# Substitutions in an antibody Fv against Muldoonvirus glutaredoxin

The target, glutaredoxin from Muldoonvirus: MIKVYGLPKRVENCYACKRTRQVLDALGVEYKYHEIYEMAGVISWKPGMRAVMQEARAVHGHSSVPLVYSGDTYVGGLRKLLEHLESLGYDTDI

The starting Fv, numbered sequentially along each chain: VH: QVQLVQSGAEVKKPGASVKVSCKASGYTGRFSFISWVRQAPGQGLEWMGWIDLGDGTTNYAQKLQGRVTMTTDTSTSTAYMELRSLRSDDTAVYYCARTADPVKLSRILWGRGTLVTVSS VL: DIQMTQSPSSVSASVGDRVTITCRASQGIDDDLAWYQQKPGKAPKLLIYAASKLRSGVPSRFSGSGSGTDFTLTISSLQPEDFATYYCQQYNDFKATFGGGTKVEIK

All structures and binding effects described here were predicted computationally, not measured.

## Trial 1: heavy-chain D101Q

In the heavy-chain D101Q variant, predicted binding was stronger than in the starting design. In CDR-H3, aspartate had formed a salt bridge with target Arg19. Glutamine hydrogen-bonded to that arginine instead, stayed against target Leu82 and reached the backbone of target Thr92. Its longer, neutral side chain may have suited this partly greasy site. The variant became the running best.

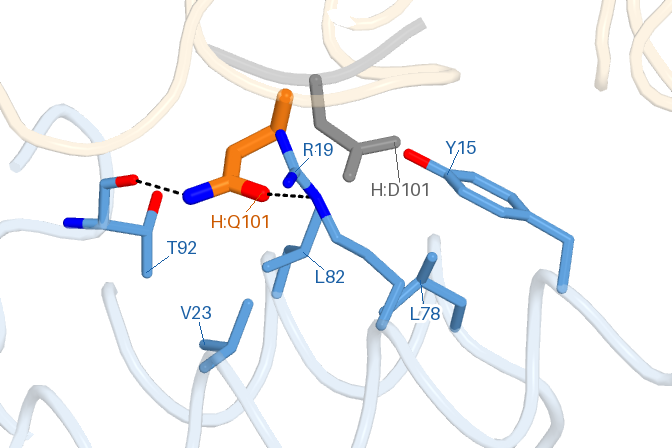
Heavy-chain D101Q near target Arg19, Leu82 and Thr92, with the old side chain gray, the new one orange and target residues blue. These views use one predicted model apiece and draw its polar contacts as dashes; only those that persist from model to model count as bonds in the text.

## Trial 2: heavy-chain F33V

Heavy-chain F33V was predicted to bind more tightly than the running best and was carried forward. Both side chains at this CDR-H1 position only grazed target Tyr15, so direct contact did not explain the gain. Removing the ring may have let CDR-H3 settle differently: heavy-chain Gln101 now lay against target Arg19, and heavy-chain Lys104 against target Leu82 and Thr92.

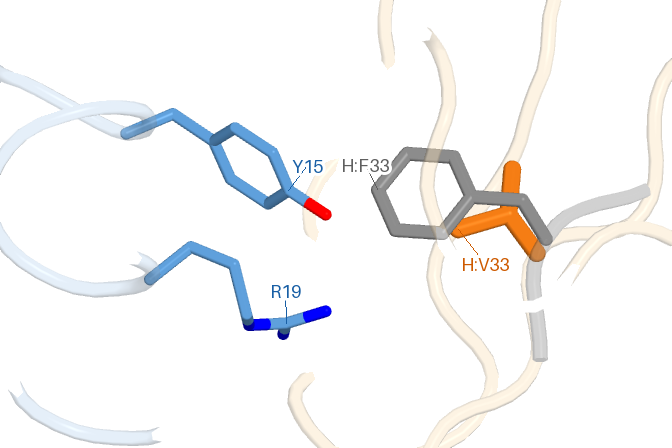
Heavy-chain F33V with target Tyr15 and Arg19.

## Trial 3: heavy-chain R107I + light-chain D31N

Heavy-chain R107I + light-chain D31N gave a much worse predicted binder and was dropped. Isoleucine in CDR-H3 still touched target Asp93 but lacked arginine's salt bridge. Asparagine in CDR-L1 traded salt bridges with target Arg79 and Lys80 for a hydrogen bond to the lysine. Losing charge pairing in both places may have been costly, but neither substitution was tested alone.

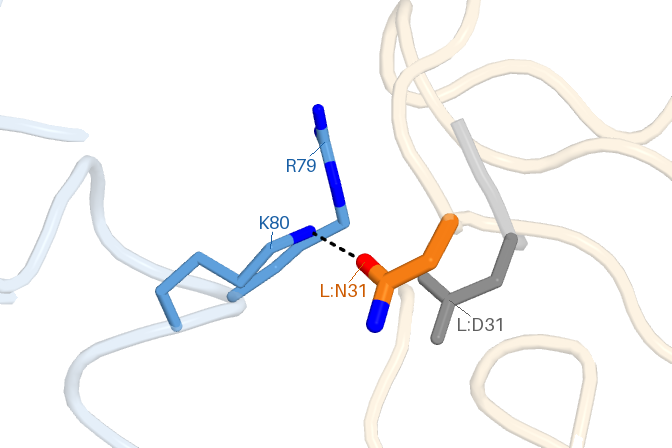
Light-chain D31N with target Arg79 and Lys80.

## Trial 4: heavy-chain R30I + Q101G

All told, the heavy-chain R30I + Q101G variant bound far more weakly in the model and was discarded. In CDR-H1, position 30 exchanged contact with target Ala26 for a backbone hydrogen bond to target Ile94. Glycine gave up glutamine's hydrogen bond to target Arg19 and its contact with target Leu82, and may also have made CDR-H3 too flexible.

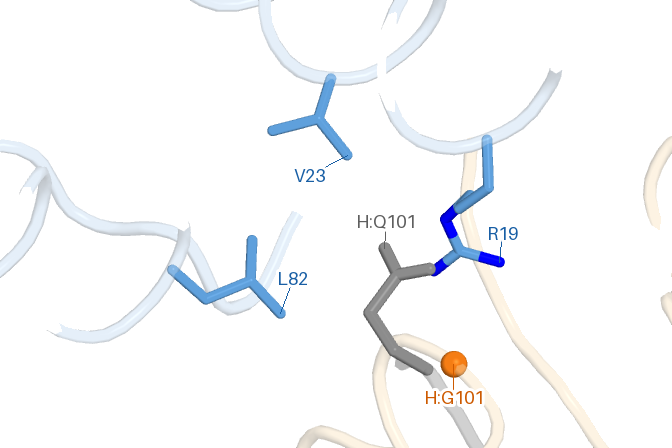
Heavy-chain Q101G with target Arg19, Val23 and Leu82.

## Trial 5: light-chain A50G

Once light-chain A50G was in the sequence, expected affinity was essentially unchanged, and the running best stood. This CDR-L2 alanine had only brushed target Glu83, and glycine made no lasting contact. The methyl group apparently contributed little.

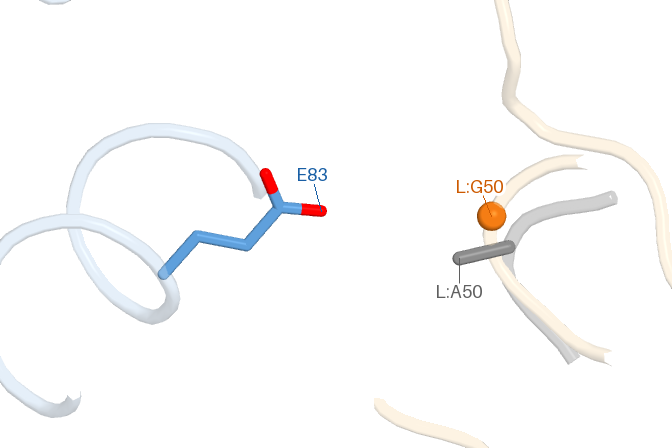
Light-chain A50G with target Glu83.

## Trial 6: heavy-chain R30I + Q101S

Heavy-chain R30I + Q101S was likely on par with the running best in predicted affinity and was not kept. Isoleucine lay against target Ile94, while serine only skimmed target Arg19 and Leu82. New hydrogen bonds from CDR-H3 to target Thr92 and Asp93 may have compensated. Since trial 4 also carried R30I, the large gap between them traced to glycine versus serine.

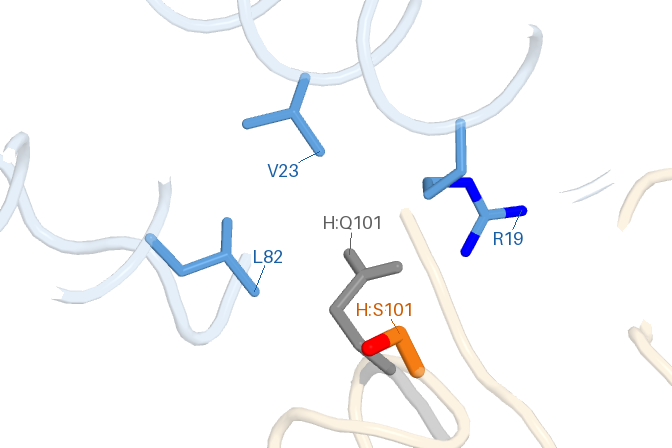
Heavy-chain Q101S with target Arg19, Val23 and Leu82.

## Trial 7: light-chain D32N

In the light-chain D32N variant, modelled binding was about as strong as in the running best, which stayed in place. This CDR-L1 residue still rested against target Arg79, with a hydrogen bond replacing the salt bridge. Its charge seemed dispensable, perhaps because light-chain Asp31 also paired with that arginine.

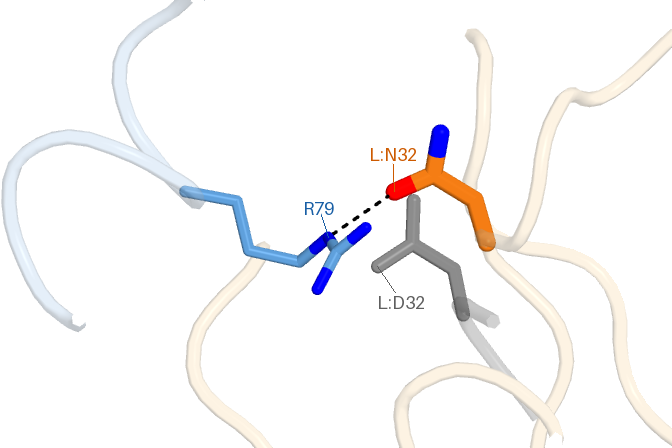
Light-chain D32N with target Arg79.

## Trial 8: heavy-chain R107N

Heavy-chain R107N was probably indistinguishable from the running best in computed binding and was set aside. Asparagine kept contact with target Asp93 but lost the salt bridge, as did heavy-chain Lys104, while heavy-chain Asp55 gained one with target Arg19. Losing the charge at 107 was therefore unlikely to explain trial 3 alone, leaving isoleucine, light-chain D31N or their combination as suspects.

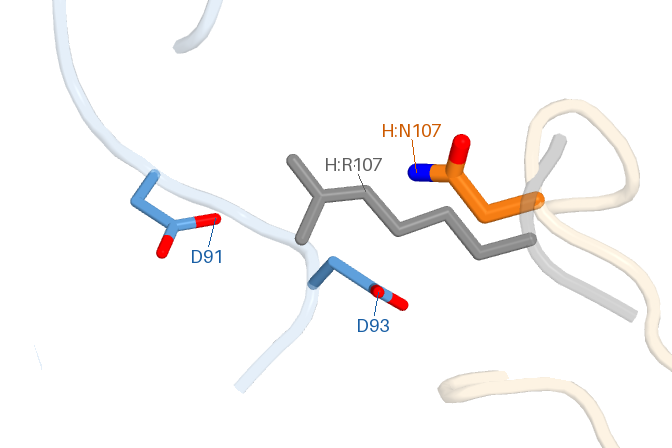
Heavy-chain R107N with target Asp91 and Asp93.

## Trial 9: heavy-chain G29K + T57I

Heavy-chain G29K + T57I was predicted to be a neutral change and was not retained. In CDR-H1, glycine had scarcely met target Ile94, whereas lysine lay against it and hydrogen-bonded to the backbone of target Asp93. In CDR-H2, isoleucine touched target Tyr15 as threonine had. Losses elsewhere, including the hydrogen bond from heavy-chain Gln101 to target Arg19, may have offset the gains.

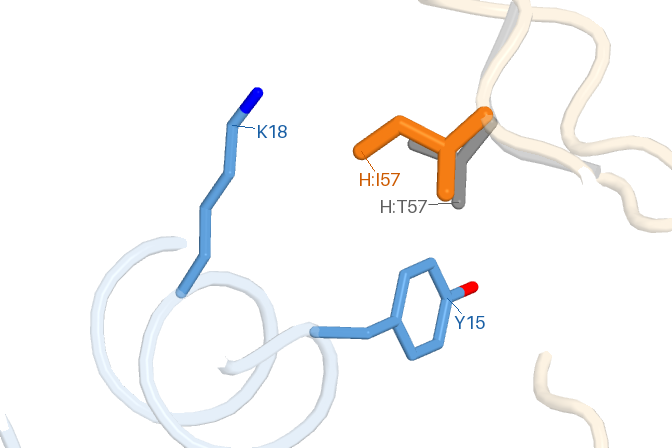
Heavy-chain T57I with target Tyr15 and Lys18.

## Trial 10: heavy-chain F31H + light-chain D32T

Overall, the heavy-chain F31H + light-chain D32T variant bound more strongly in the model and became the running best. In CDR-H1, phenylalanine had touched target Arg19, Gln22, Val23, Ala26 and Ile94, whereas histidine touched only Arg19. Threonine stayed against target Arg79 without a salt bridge.

Meanwhile, heavy-chain Arg30 paired with target Asp93, and heavy-chain Gln101 moved its hydrogen bond from target Arg19 to the backbone of target Ile94. This rearrangement may have outweighed the lost contacts, though neither substitution could be credited alone.

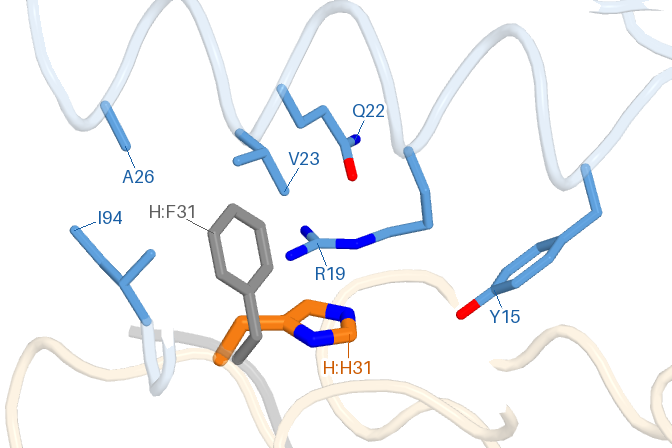
Heavy-chain F31H with target Arg19, Gln22, Val23, Ala26 and Ile94.

## Trial 11: heavy-chain Q101L

With heavy-chain Q101L in the sequence, expected affinity was lower, so glutamine stayed. Leucine contacted target Arg19, Leu78 and Leu82 but could not keep the hydrogen bond to the backbone of target Ile94. Heavy-chain Val103 also lost contact with target Leu78. Together with the serine and glycine variants, this suggested a preference for a neutral polar side chain.

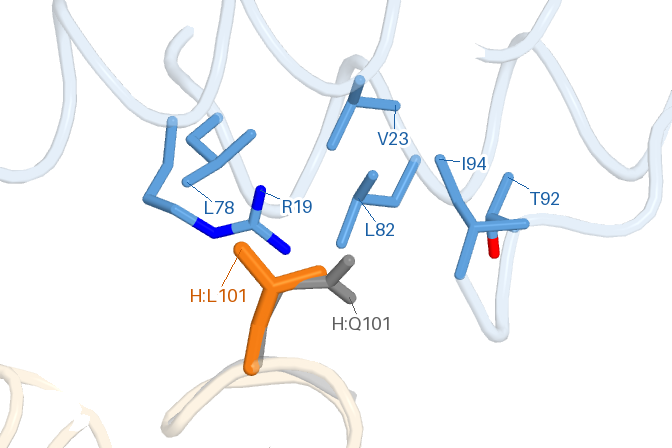
Heavy-chain Q101L with target Arg19, Leu78, Leu82 and Ile94.

## Trial 12: heavy-chain V33A + D52E

Heavy-chain V33A + D52E was predicted to be a far poorer binder than the running best and was dropped. Alanine lost valine's faint contact with target Tyr15, while glutamate in CDR-H2 kept aspartate's packing and hydrogen bond with that tyrosine. Heavy-chain Gln101 lost its hydrogen bond to target Ile94. These modest changes did not account for so large a decline.

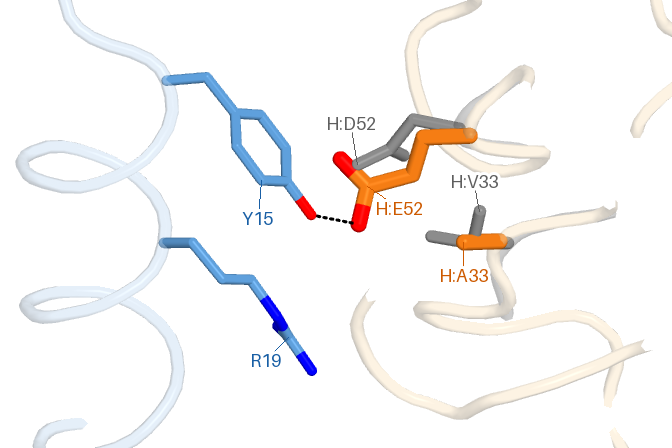
Heavy-chain V33A + D52E with target Tyr15 and Arg19.

## Trial 13: heavy-chain W50D

In the heavy-chain W50D variant, predicted binding was far weaker, and the running best stood. The CDR-H2 tryptophan had rested against target Tyr15. With aspartate, the complex could not be modelled reliably, so the new contacts were unknown. A small, charged side chain was plausibly a poor replacement for a broad aromatic surface.

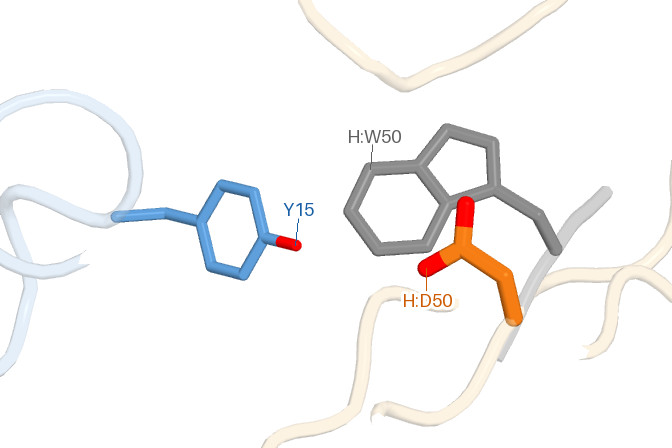
Heavy-chain W50D with target Tyr15.

## Trial 14: heavy-chain H31Y

Heavy-chain H31Y was expected to bind more loosely than the running best and was not kept. Tyrosine added target Gln22 and Ile94 to histidine's contact with target Arg19. However, heavy-chain Arg30 lost its salt bridge to target Asp93, and heavy-chain Gln101 returned from target Ile94 to Arg19. Like phenylalanine, the larger ring seemed to favor its own contacts at its neighbors' expense.

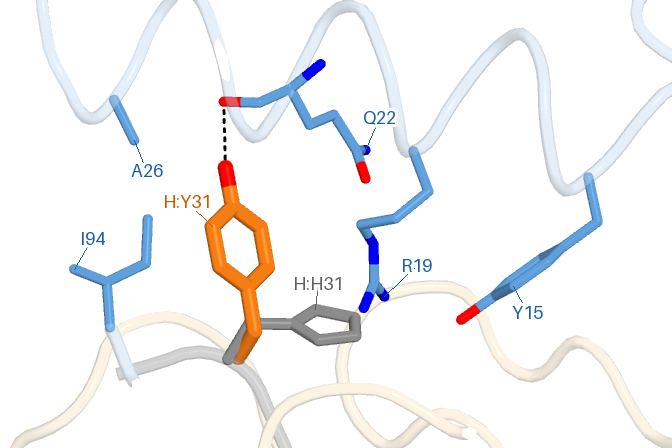
Heavy-chain H31Y with target Arg19, Gln22 and Ile94.

## Trial 15: heavy-chain D52V

Heavy-chain D52V was computed to be a neutral change, so aspartate remained. Valine still touched target Tyr15 but could not hydrogen-bond to it, and heavy-chain His31 gained a hydrogen bond to target Gln22. The bonds from heavy-chain Arg30 and Gln101 that were lost in trial 14 disappeared here too, so they were apparently replaceable.

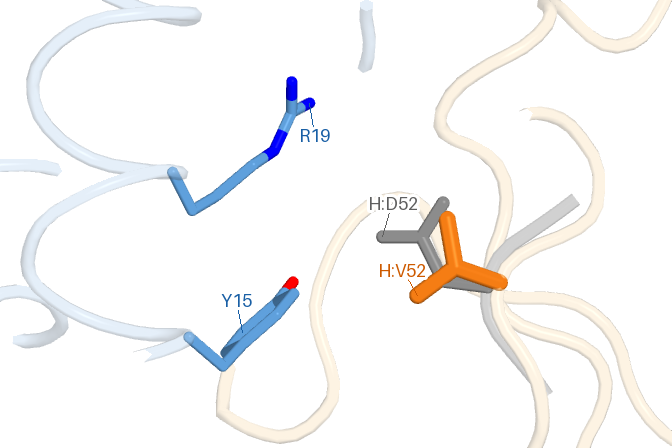
Heavy-chain D52V with target Tyr15 and Arg19.

## Trial 16: heavy-chain A100Y

All told, the heavy-chain A100Y variant bound more weakly in the model and was discarded. In CDR-H3, tyrosine touched target Asp93 as alanine had. Heavy-chain Arg30 and Arg98 both lost their salt bridges to that aspartate, although heavy-chain Lys104 gained one. The bulky ring may have crowded the arginines out.

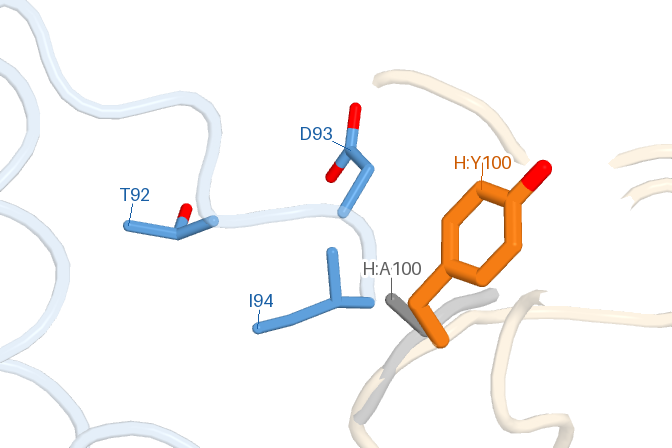
Heavy-chain A100Y with target Thr92, Asp93 and Ile94.

## The final design

The overall best came from trial 10 and carried heavy-chain F31H + F33V + D101Q with light-chain D32T. It was predicted to bind far better than the starting design, with a confidently modelled interface.

Its sequence: VH: QVQLVQSGAEVKKPGASVKVSCKASGYTGRHSVISWVRQAPGQGLEWMGWIDLGDGTTNYAQKLQGRVTMTTDTSTSTAYMELRSLRSDDTAVYYCARTAQPVKLSRILWGRGTLVTVSS VL: DIQMTQSPSSVSASVGDRVTITCRASQGIDDTLAWYQQKPGKAPKLLIYAASKLRSGVPSRFSGSGSGTDFTLTISSLQPEDFATYYCQQYNDFKATFGGGTKVEIK

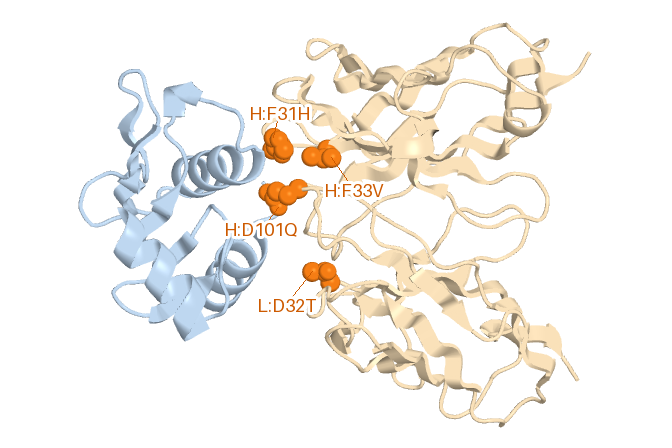
The final complex, with the target pale blue, the binder pale orange and side chains that differ from the start as orange spheres.

## What the predictions favored

On the target's helices, the predictions favored aromatic and nonpolar cover. Heavy-chain Trp50 and light-chain Phe94 met target Tyr15, and heavy-chain Val103 met target Leu78, though only the tryptophan was tested. Beside target Leu82, heavy-chain 101 did best as glutamine, which combined packing with hydrogen bonding. Near target Arg19 and Tyr15, moderate size was favored: histidine at heavy-chain 31 and valine at 33.

Complementary charges completed the modelled interface. Heavy-chain Arg30, Arg98, Lys104 and Arg107 faced target Glu86, Asp91 and Asp93. Heavy-chain Asp55 paired with target Lys18, and light-chain Asp30 and Asp31 with target Arg79. Some charges, including those at heavy-chain 107 and light-chain 32, could be removed individually without a predicted cost.

In the heavy chain, the predictions disfavored aspartate at 50, glycine or leucine at 101, and tyrosine at 31 or 100. They also argued against heavy-chain V33A + D52E and heavy-chain R107I + light-chain D31N, each as a pair.